The target is a LuxR family regulatory protein from Marinobacterium.

Target sequence: MRLLIQAERSDLQQRWQDALLQADVEIAVVPCGTPPQQDDLVLVHWSALSGEQRNALLACAKTSRLILLVDHPLLDEGEALLAQGIYGYANTFIQVSLLPDVVSTVAHGDLWIWPELMQRLLKRLLQRPATPQPDITEWGLSQREQEVLAELGAGRSNKLIARKLDITERTVKAHVSSILEKVGVHDRVELILKLRGAQPPQ

Starting minibinder: SLEEKREAFLKFNRKLLELMDELAEAYRKAGGSEESRKRLKEEKEKIWKKMEKAWEELEKGTGNGDDSFLFQ

The predicted pose of the binder on its target:
């Protein structure tokens, strides 16, 4: 798993690299605007990007996990960006001791955002009705991902899935994250809602 | 202290992710019957209360939800 650091300021590049020396990811410092590959994590100085660079990066949000660091975080901005599929939204100058936690959280397929935005997200999910189940064959899941998805649909926790499939919880979380990306949803609740949605019989 | 505030923030984050998992489970158990929808509503109310409690614990641990410790 690779983490792209995209910041034009060398002090930010160094700050982020130093904080992540012991992180379990391969780090590459690349120019802003470098397109990520599928499954890349991107840690980017969002405030320094042009509008065209921002749009290009957001177009990759379904295949790459974007962590946007902004100089002046705004709640409405963060919510709009989450709706576009980003995984992280935080201040550019976040305490460096937190950066390993940010990267680890997103690497496991979870969101990293500040508390008020996290609470707002959960409130919105609590208010969603059930939806029709989609045709899952179009999601391009691997055989292992299909096994994990079946266990999720059967109501099993990550711990129970790990035990049943004889793998670690960390591995289950990685599969869940890959499923979320391929299905095009941002969290486990949204995934389950999609699995619950059934087309009416003809 | 800074470490205590950091721990309160991380605990809050983990708790809300757990609540998202509980919510997914509640939807999974829900059927189409009126009784199943009533049980789902009750589970959502329980999750909402847990979310409110987690927020209160965050506020106590960070001094009224002050997130300035997240910067610099």
């Amino acid at each position: 798993m690779r983490l792209l650091i995209q910041a034009e300021r060398s002090d930010l590049q160094q700050r982020w690299q130093d904080a992540l020396l012991q992180a379990d990811v391969e780090i590459a410092v690349v120019p802003c605007g470098t397109p990520p590959q599928q499954d890349d994590l991107v840690l980017v100085h969002w405030s320094a990007l042009s509008g065209e660079q921002r749009n290009a990066l957001l177009a990759c949000a379904k295949t790459s996990r974007l962590i946007l660091l902004v100089d002046h975080p705004l709640l409405d901005e963060g919510e709009a960006l989450l709706a576009q599929g980003i995984y992280g939204y935080a201040n550019t100058f976040i305490q460096v001791s937190l950066l390993p936690d940010v990267v680890s959280t997103v690497a496991h397929g979870d969101l990293w955002i500040w508390p008020e935005l996290m609470q707002r997200l959960l409130k919105r999910l609590l208010q969603r009705p059930a939806t029709p189940q989609p045709d899952i064959t179009e999601w391009g899941l691997s055989q292992r991902e299909q096994e994990v998805l079946a266990e999720l649909g059967a109501g099993r926790s990550n711990k129970l899935i790990a035990r049943k499939l004889d793998i670690t919880e960390r591995t289950v979380k990685a599969h869940v994250s890959s499923i979320l990306e391929k299905v095009g949803v941002h969290d486990r609740v949204e995934l389950i809602l999609k699995l619950r949605g059934a087309q009416p019989p003809q | 202290s800074l470490e205590e505030k950091r721990e309160a923030f991380l605990k809050f984050n983990r708790k809300l992710l757990e609540l998202m998992d509980e919510l997914a489970e509640a939807y999974r158990k829900a059927g189409g019957s009126e009784e199943s929808r009533k049980r789902l509503k009750e589970e959502k109310e329980k999750i909402w209360k847990k979310m409110e409690k987690a927020w209160e614990e965050l506020e106590k641990g960070t001094g009224n939800g002050d997130d300035s410790f997240l910067f610099q």

All structures and binding changes described here are computational predictions, not measurements.

Trial 1 makes F71V in the binder's C-terminal loop, where F71 rests against target N91. Carrying F71V, the binder is predicted to bind better than the starting design, and it becomes the template, the best design so far, on which further mutations are made. V71 reaches target F93 as well as N91, and binder F69 gains a backbone hydrogen bond to target Q95. The smaller, beta-branched side chain may help the loop lie extended along the target.

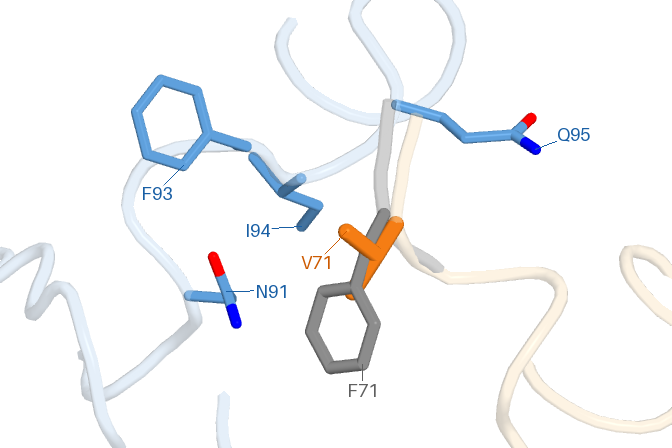
F71V beside target N91, F93 and Q95, with the old side chain gray, the new one orange and target residues blue. Only one of the repeated predictions is pictured each time, with dashes for its possible hydrogen bonds; some don't hold up in repeat predictions, and the text doesn't count them.

Trial 2 makes F12W in the binder's first helix, where F12 lies against target P115. Predicted affinity after this mutation is greatly reduced. The variant cannot be placed reliably on the target, so its contacts are unknown; the larger indole may be hard to accommodate here.

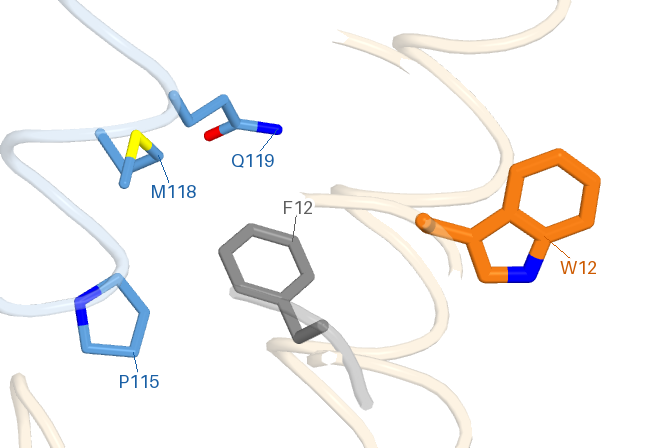
F12W overlaid on the template's pose, with target P115, M118 and Q119.

Trial 3 combines M20I and V71D. Binder M20, in the first helix, touches target M118, L121 and L122, while V71 touches target N91 and F93. Given this pair, the model expects much weaker binding than the template's. No dependable bound arrangement emerges. Beta-branching in the helix or a charge beside target F93 could be responsible, but the effects cannot be separated.

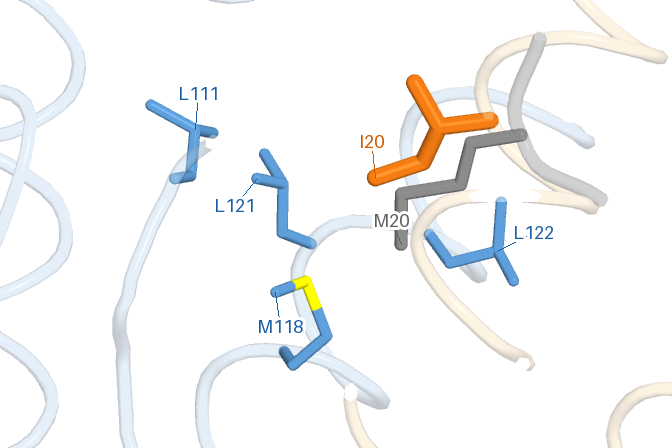
M20I among target L111, M118, L121 and L122.

Trial 4 pairs N13F with M20V in the first helix. Binder N13 only grazes target L111, W112, I113 and M118, and M20 sits on target M118, L121 and L122. With both mutations, the binder is predicted to fall far behind the template. Its placement is uncertain. Phenylalanine may crowd a tight spot, or valine may lack methionine's reach.

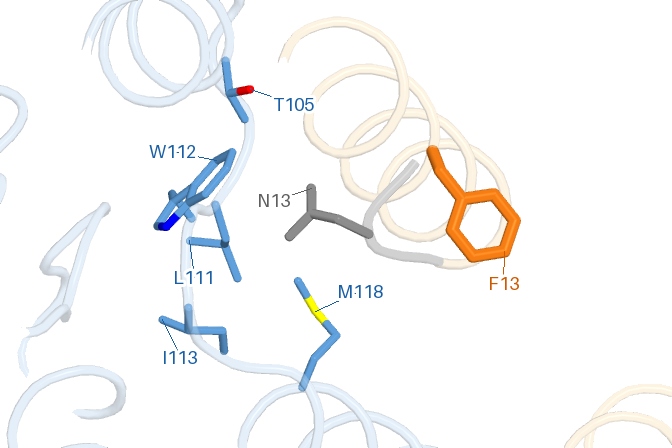
N13F overlaid on the template's pose, near target L111, W112, I113 and M118.

Trial 5 makes W55L in the binder's second helix, where W55 covers target P115, E116 and Q119. Computed affinity after the mutation drops sharply. The model settles on no convincing complex, leaving no contacts to explain the loss, and one substitution cannot establish that tryptophan is required.

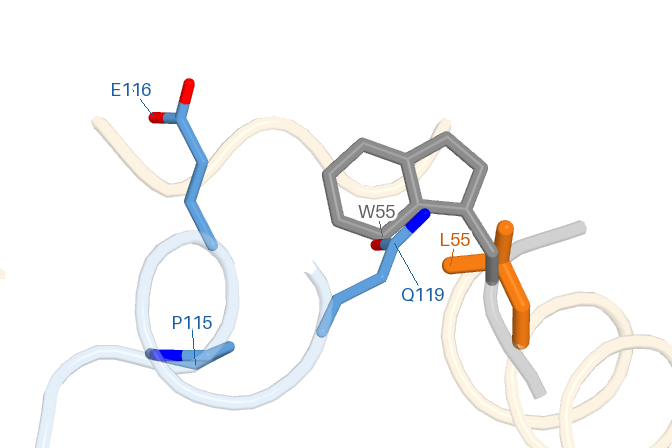
W55L opposite target P115, E116 and Q119.

Trial 6 makes L16M in the first helix, where L16 meets target M118, Q119 and L122. Given L16M, the model expects improved binding, and it joins F71V in the template. M16 keeps the same partners, while binder M20 loses its packing against target M118 and L122 in this structure. The flexible, unbranched methionine plausibly fits the target helix better, since the gain comes without added contacts.

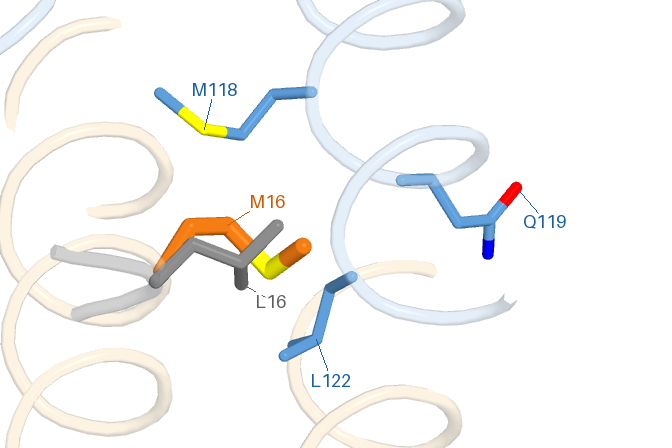
L16M against target M118, Q119 and L122.

Trial 7 combines L2F and L17N, both in the first helix. Binder L2 just brushes target Q95, and L17 lies against target D110 and M118. Carrying both, the binder is predicted to bind better than the template, and both are kept. F2 now rests on Q95, while N17 stays by D110, leaves M118 and hydrogen bonds to the backbone of target L111. Binder F12 also reaches M118, and binder V71 gains a backbone hydrogen bond to Q95. An amide probably suits this polar spot and a ring offers more packing surface, but neither mutation can be credited alone.

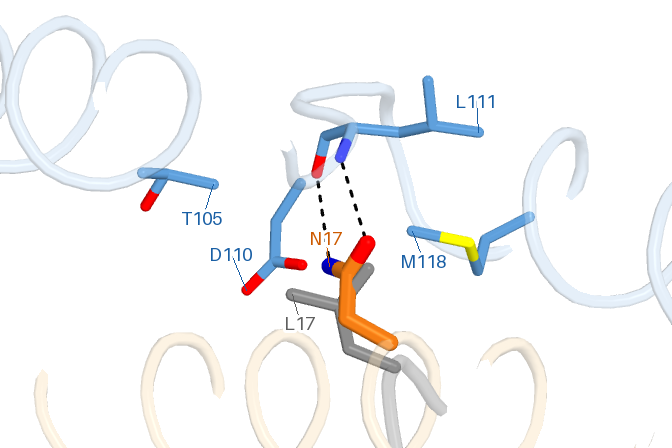
L17N near target T105, D110, L111 and M118.

Trial 8 makes F9L in the first helix, where F9 contacts target W112 and P115. Predicted affinity after F9L is essentially unchanged, and the template keeps F9. Leucine touches the same residues, suggesting that hydrophobic bulk is enough here without an aromatic ring.

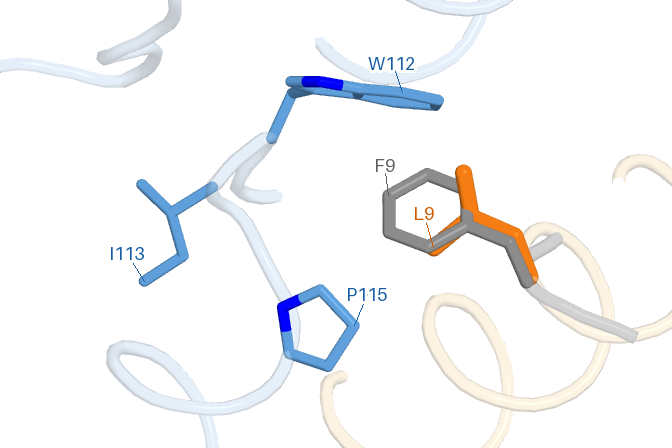
F9L beside target W112, I113 and P115.

Trial 9 makes L70M and Q72D in the C-terminal loop. Binder L70 pairs its backbone with target Q95 and touches target L98; binder Q72 pairs its backbone with target F93, hydrogen bonds to target R15 and leans on Q95. Given these mutations, the model expects similar binding, and neither is kept. M70 adds target W112, D72 forms a salt bridge with R15 and a hydrogen bond to Q95, and binder F2 reaches target S97, but binder V71 loses its backbone bond to Q95. The backbone pairing at binder positions 70 and 72 persists and may matter more than their side chains.

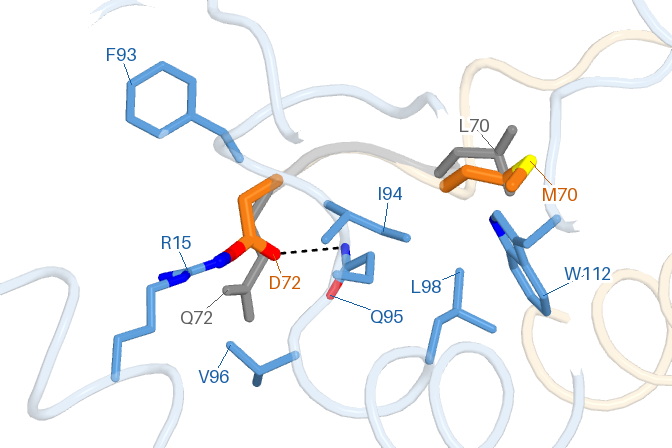
Q72D and L70M with target R15, F93, Q95, L98 and W112.

Trial 10 couples G32H with L70M. Binder G32, in the loop between the helices, has no lasting target contact, while L70 lies along target Q95 and L98. With this pair, the binder is predicted to be about level with the template, which stands. H32 touches target P132 and M70 again reaches target W112, apparently adding little.

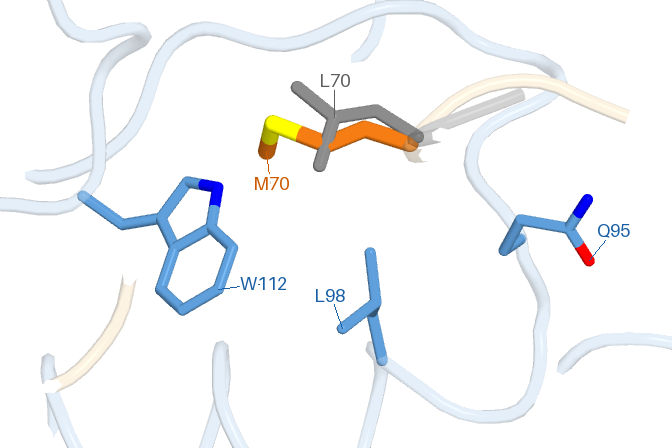
L70M beside target Q95, L98 and W112.

Trial 11 makes E34P near the start of the second helix, where E34 has no consistent partner on the target. Modelled affinity afterward is about the same, and E34 stays. P34 is likewise clear of the target, and proline is often tolerated in a helix's first turn, which may explain the result.

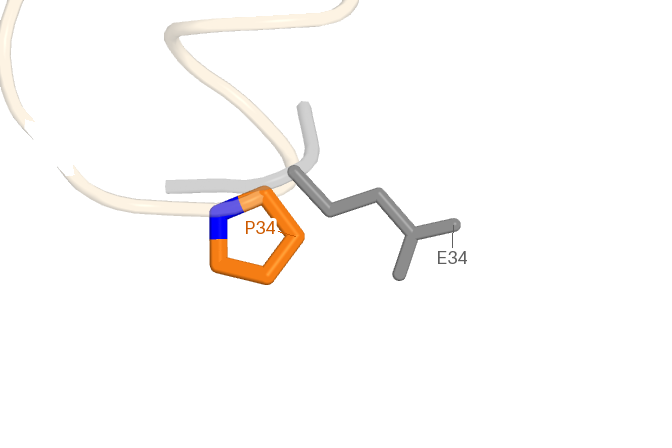
E34P, with no target residue near enough to draw.

Trial 12 makes G32H alone, replacing the loop glycine that holds no contact with the target. Given G32H, the model expects essentially unaltered binding, and the template stands. H32 now touches target T131 rather than P132, suggesting a loose, peripheral contact. Read with trial 10, this implies that L70M is also roughly neutral.

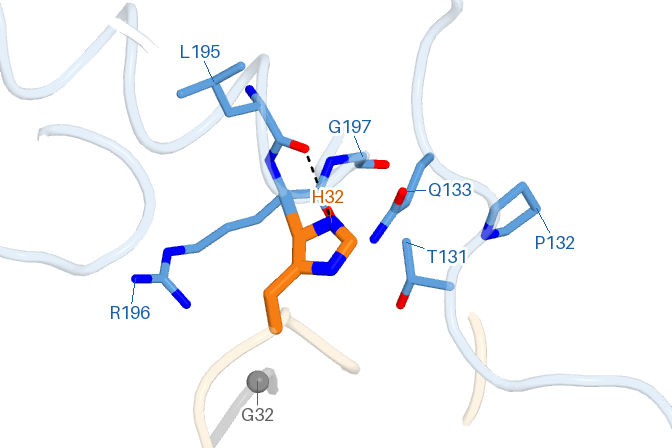
G32H near target T131, P132, Q133 and R196.

Trial 13 makes K44V in the second helix. Binder K44 hydrogen bonds to the backbone of target L126 and R128 and lies against L126. Carrying K44V, the binder is predicted to bind far more weakly than the template. V44 touches target L126, V189 and L193, but the hydrogen bonds are gone. Lysine probably anchors the backbone carbonyls where the target helix ends, something a nonpolar side chain cannot do.

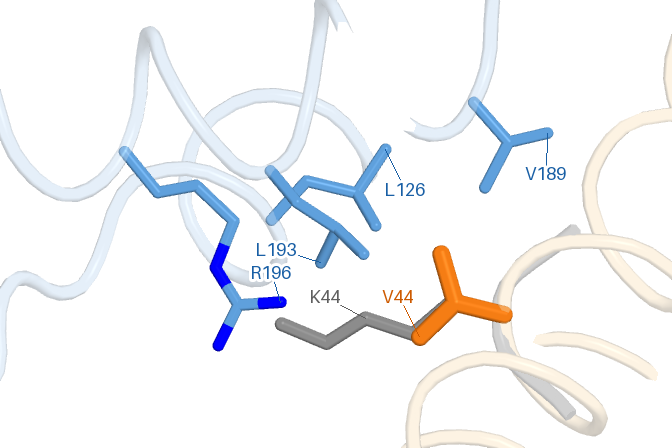
K44V, with the old binder overlaid on the new pose, near target L126, V189 and L193.

Trial 14 makes L40H in the second helix, where L40 touches target A130. Computed affinity after L40H hardly moves, and the template keeps leucine. H40 retains the contact, and binder Y27 also reaches A130. This site seems exposed enough to accept a more polar residue.

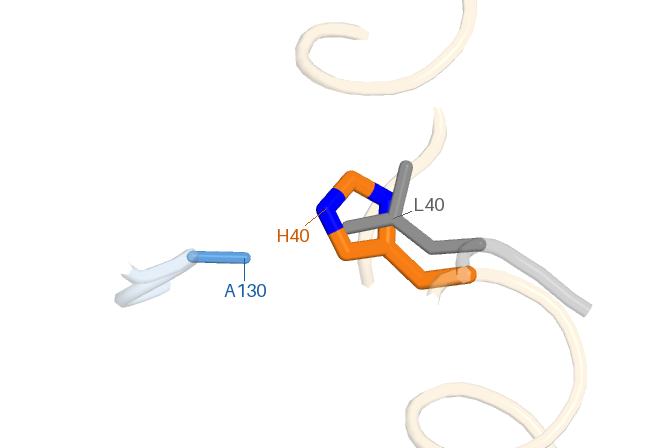
L40H next to target A130.

Trial 15 makes W55T, replacing the tryptophan that spans target P115, E116 and Q119. Given W55T, the model expects much the same binding, and the mutation is not adopted. T55 only skims Q119, which gains contact with binder F12 and loses it with binder M51. The large ring appears dispensable in this template, perhaps because F12 compensates.

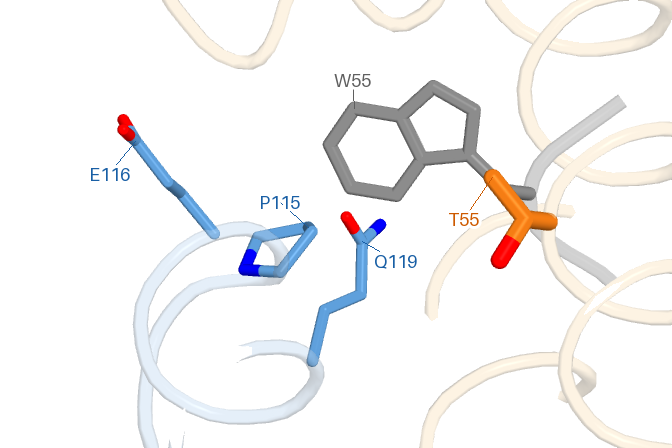
W55T opposite target P115, E116 and Q119.

Trial 16 makes W55N at the same site over target P115, E116 and Q119. Carrying asparagine, the binder is predicted to roughly match the template, so W55 stays. N55 touches and hydrogen bonds to Q119, and binder F12 again takes over from binder M51 against that residue. The contacts do not explain why small polar residues are tolerated when leucine was not, though W55L was made on an earlier template.

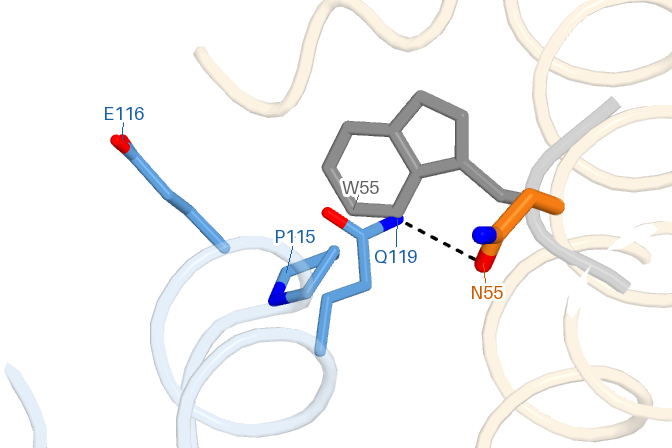
W55N facing target P115, E116 and Q119.

Trial 17 combines F12W and L19F in the first helix, where F12 touches target P115 and M118 and L19 touches target L122. Predicted affinity after the pair is reduced, and the template stands. Both new rings keep those partners, but binder M16 and M51 lose target Q119, and binder W55 loses target E116. The extra bulk may prop neighboring side chains away from the target. That fits trial 2, although L19F's share is unknown.

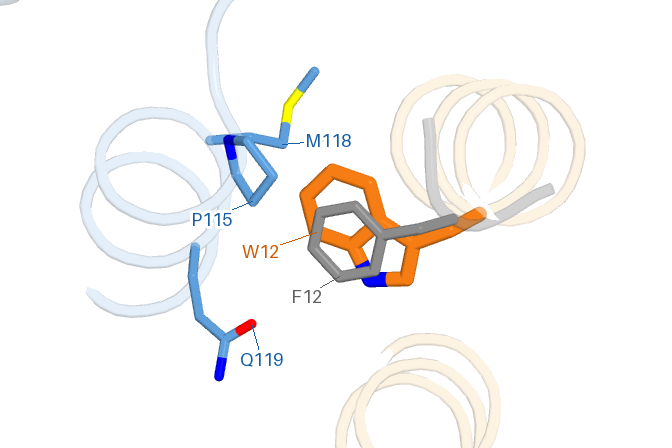
F12W against target P115, M118 and Q119.

The best design carries L2F, L16M, L17N and F71V. Its interface is modelled with confidence, and it is predicted to bind far better than the starting design.

Final sequence: SFEEKREAFLKFNRKMNELMDELAEAYRKAGGSEESRKRLKEEKEKIWKKMEKAWEELEKGTGNGDDSFLVQ

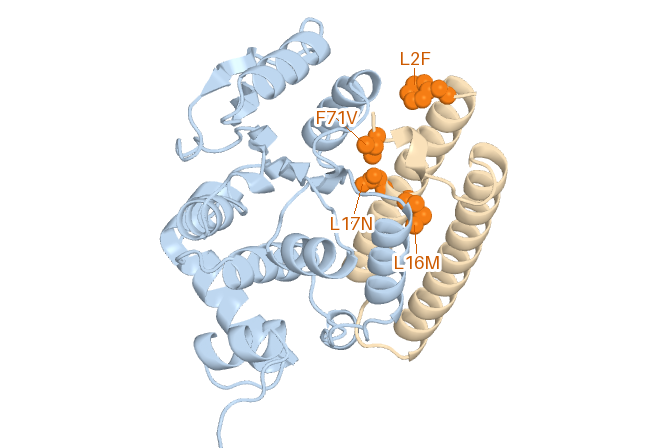
The final complex, with the target pale blue, the binder pale orange and side chains that differ from the start as orange spheres.

For this target, the predictions favor a hydrophobic face on the first helix, with binder F9, F12, M16, L19 and M20 covering target W112, P115, M118, L121 and L122. Flexible methionine is preferred to leucine at binder position 16, while position 9 takes phenylalanine or leucine. Binder I47, W48 and M51 extend this face to target L126, and binder R6 forms a salt bridge with target D101, but none of these is tested by mutation.

The predictions also favor hydrogen bonds to the target's backbone: lysine at binder position 44, a C-terminal loop paired with target F93 and Q95 and bearing valine at 71, and asparagine at 17, supported only together with phenylalanine at 2. Binder positions 32, 34, 40, 70 and 72 accept the substitutions tried without predicted gain, as position 55 does threonine and asparagine. The computed outcomes argue against K44V, against F12W and, at least on the early template, against W55L. They also disfavor beta-branched residues at position 20, N13F and V71D, with the caution that these appear only in paired mutations.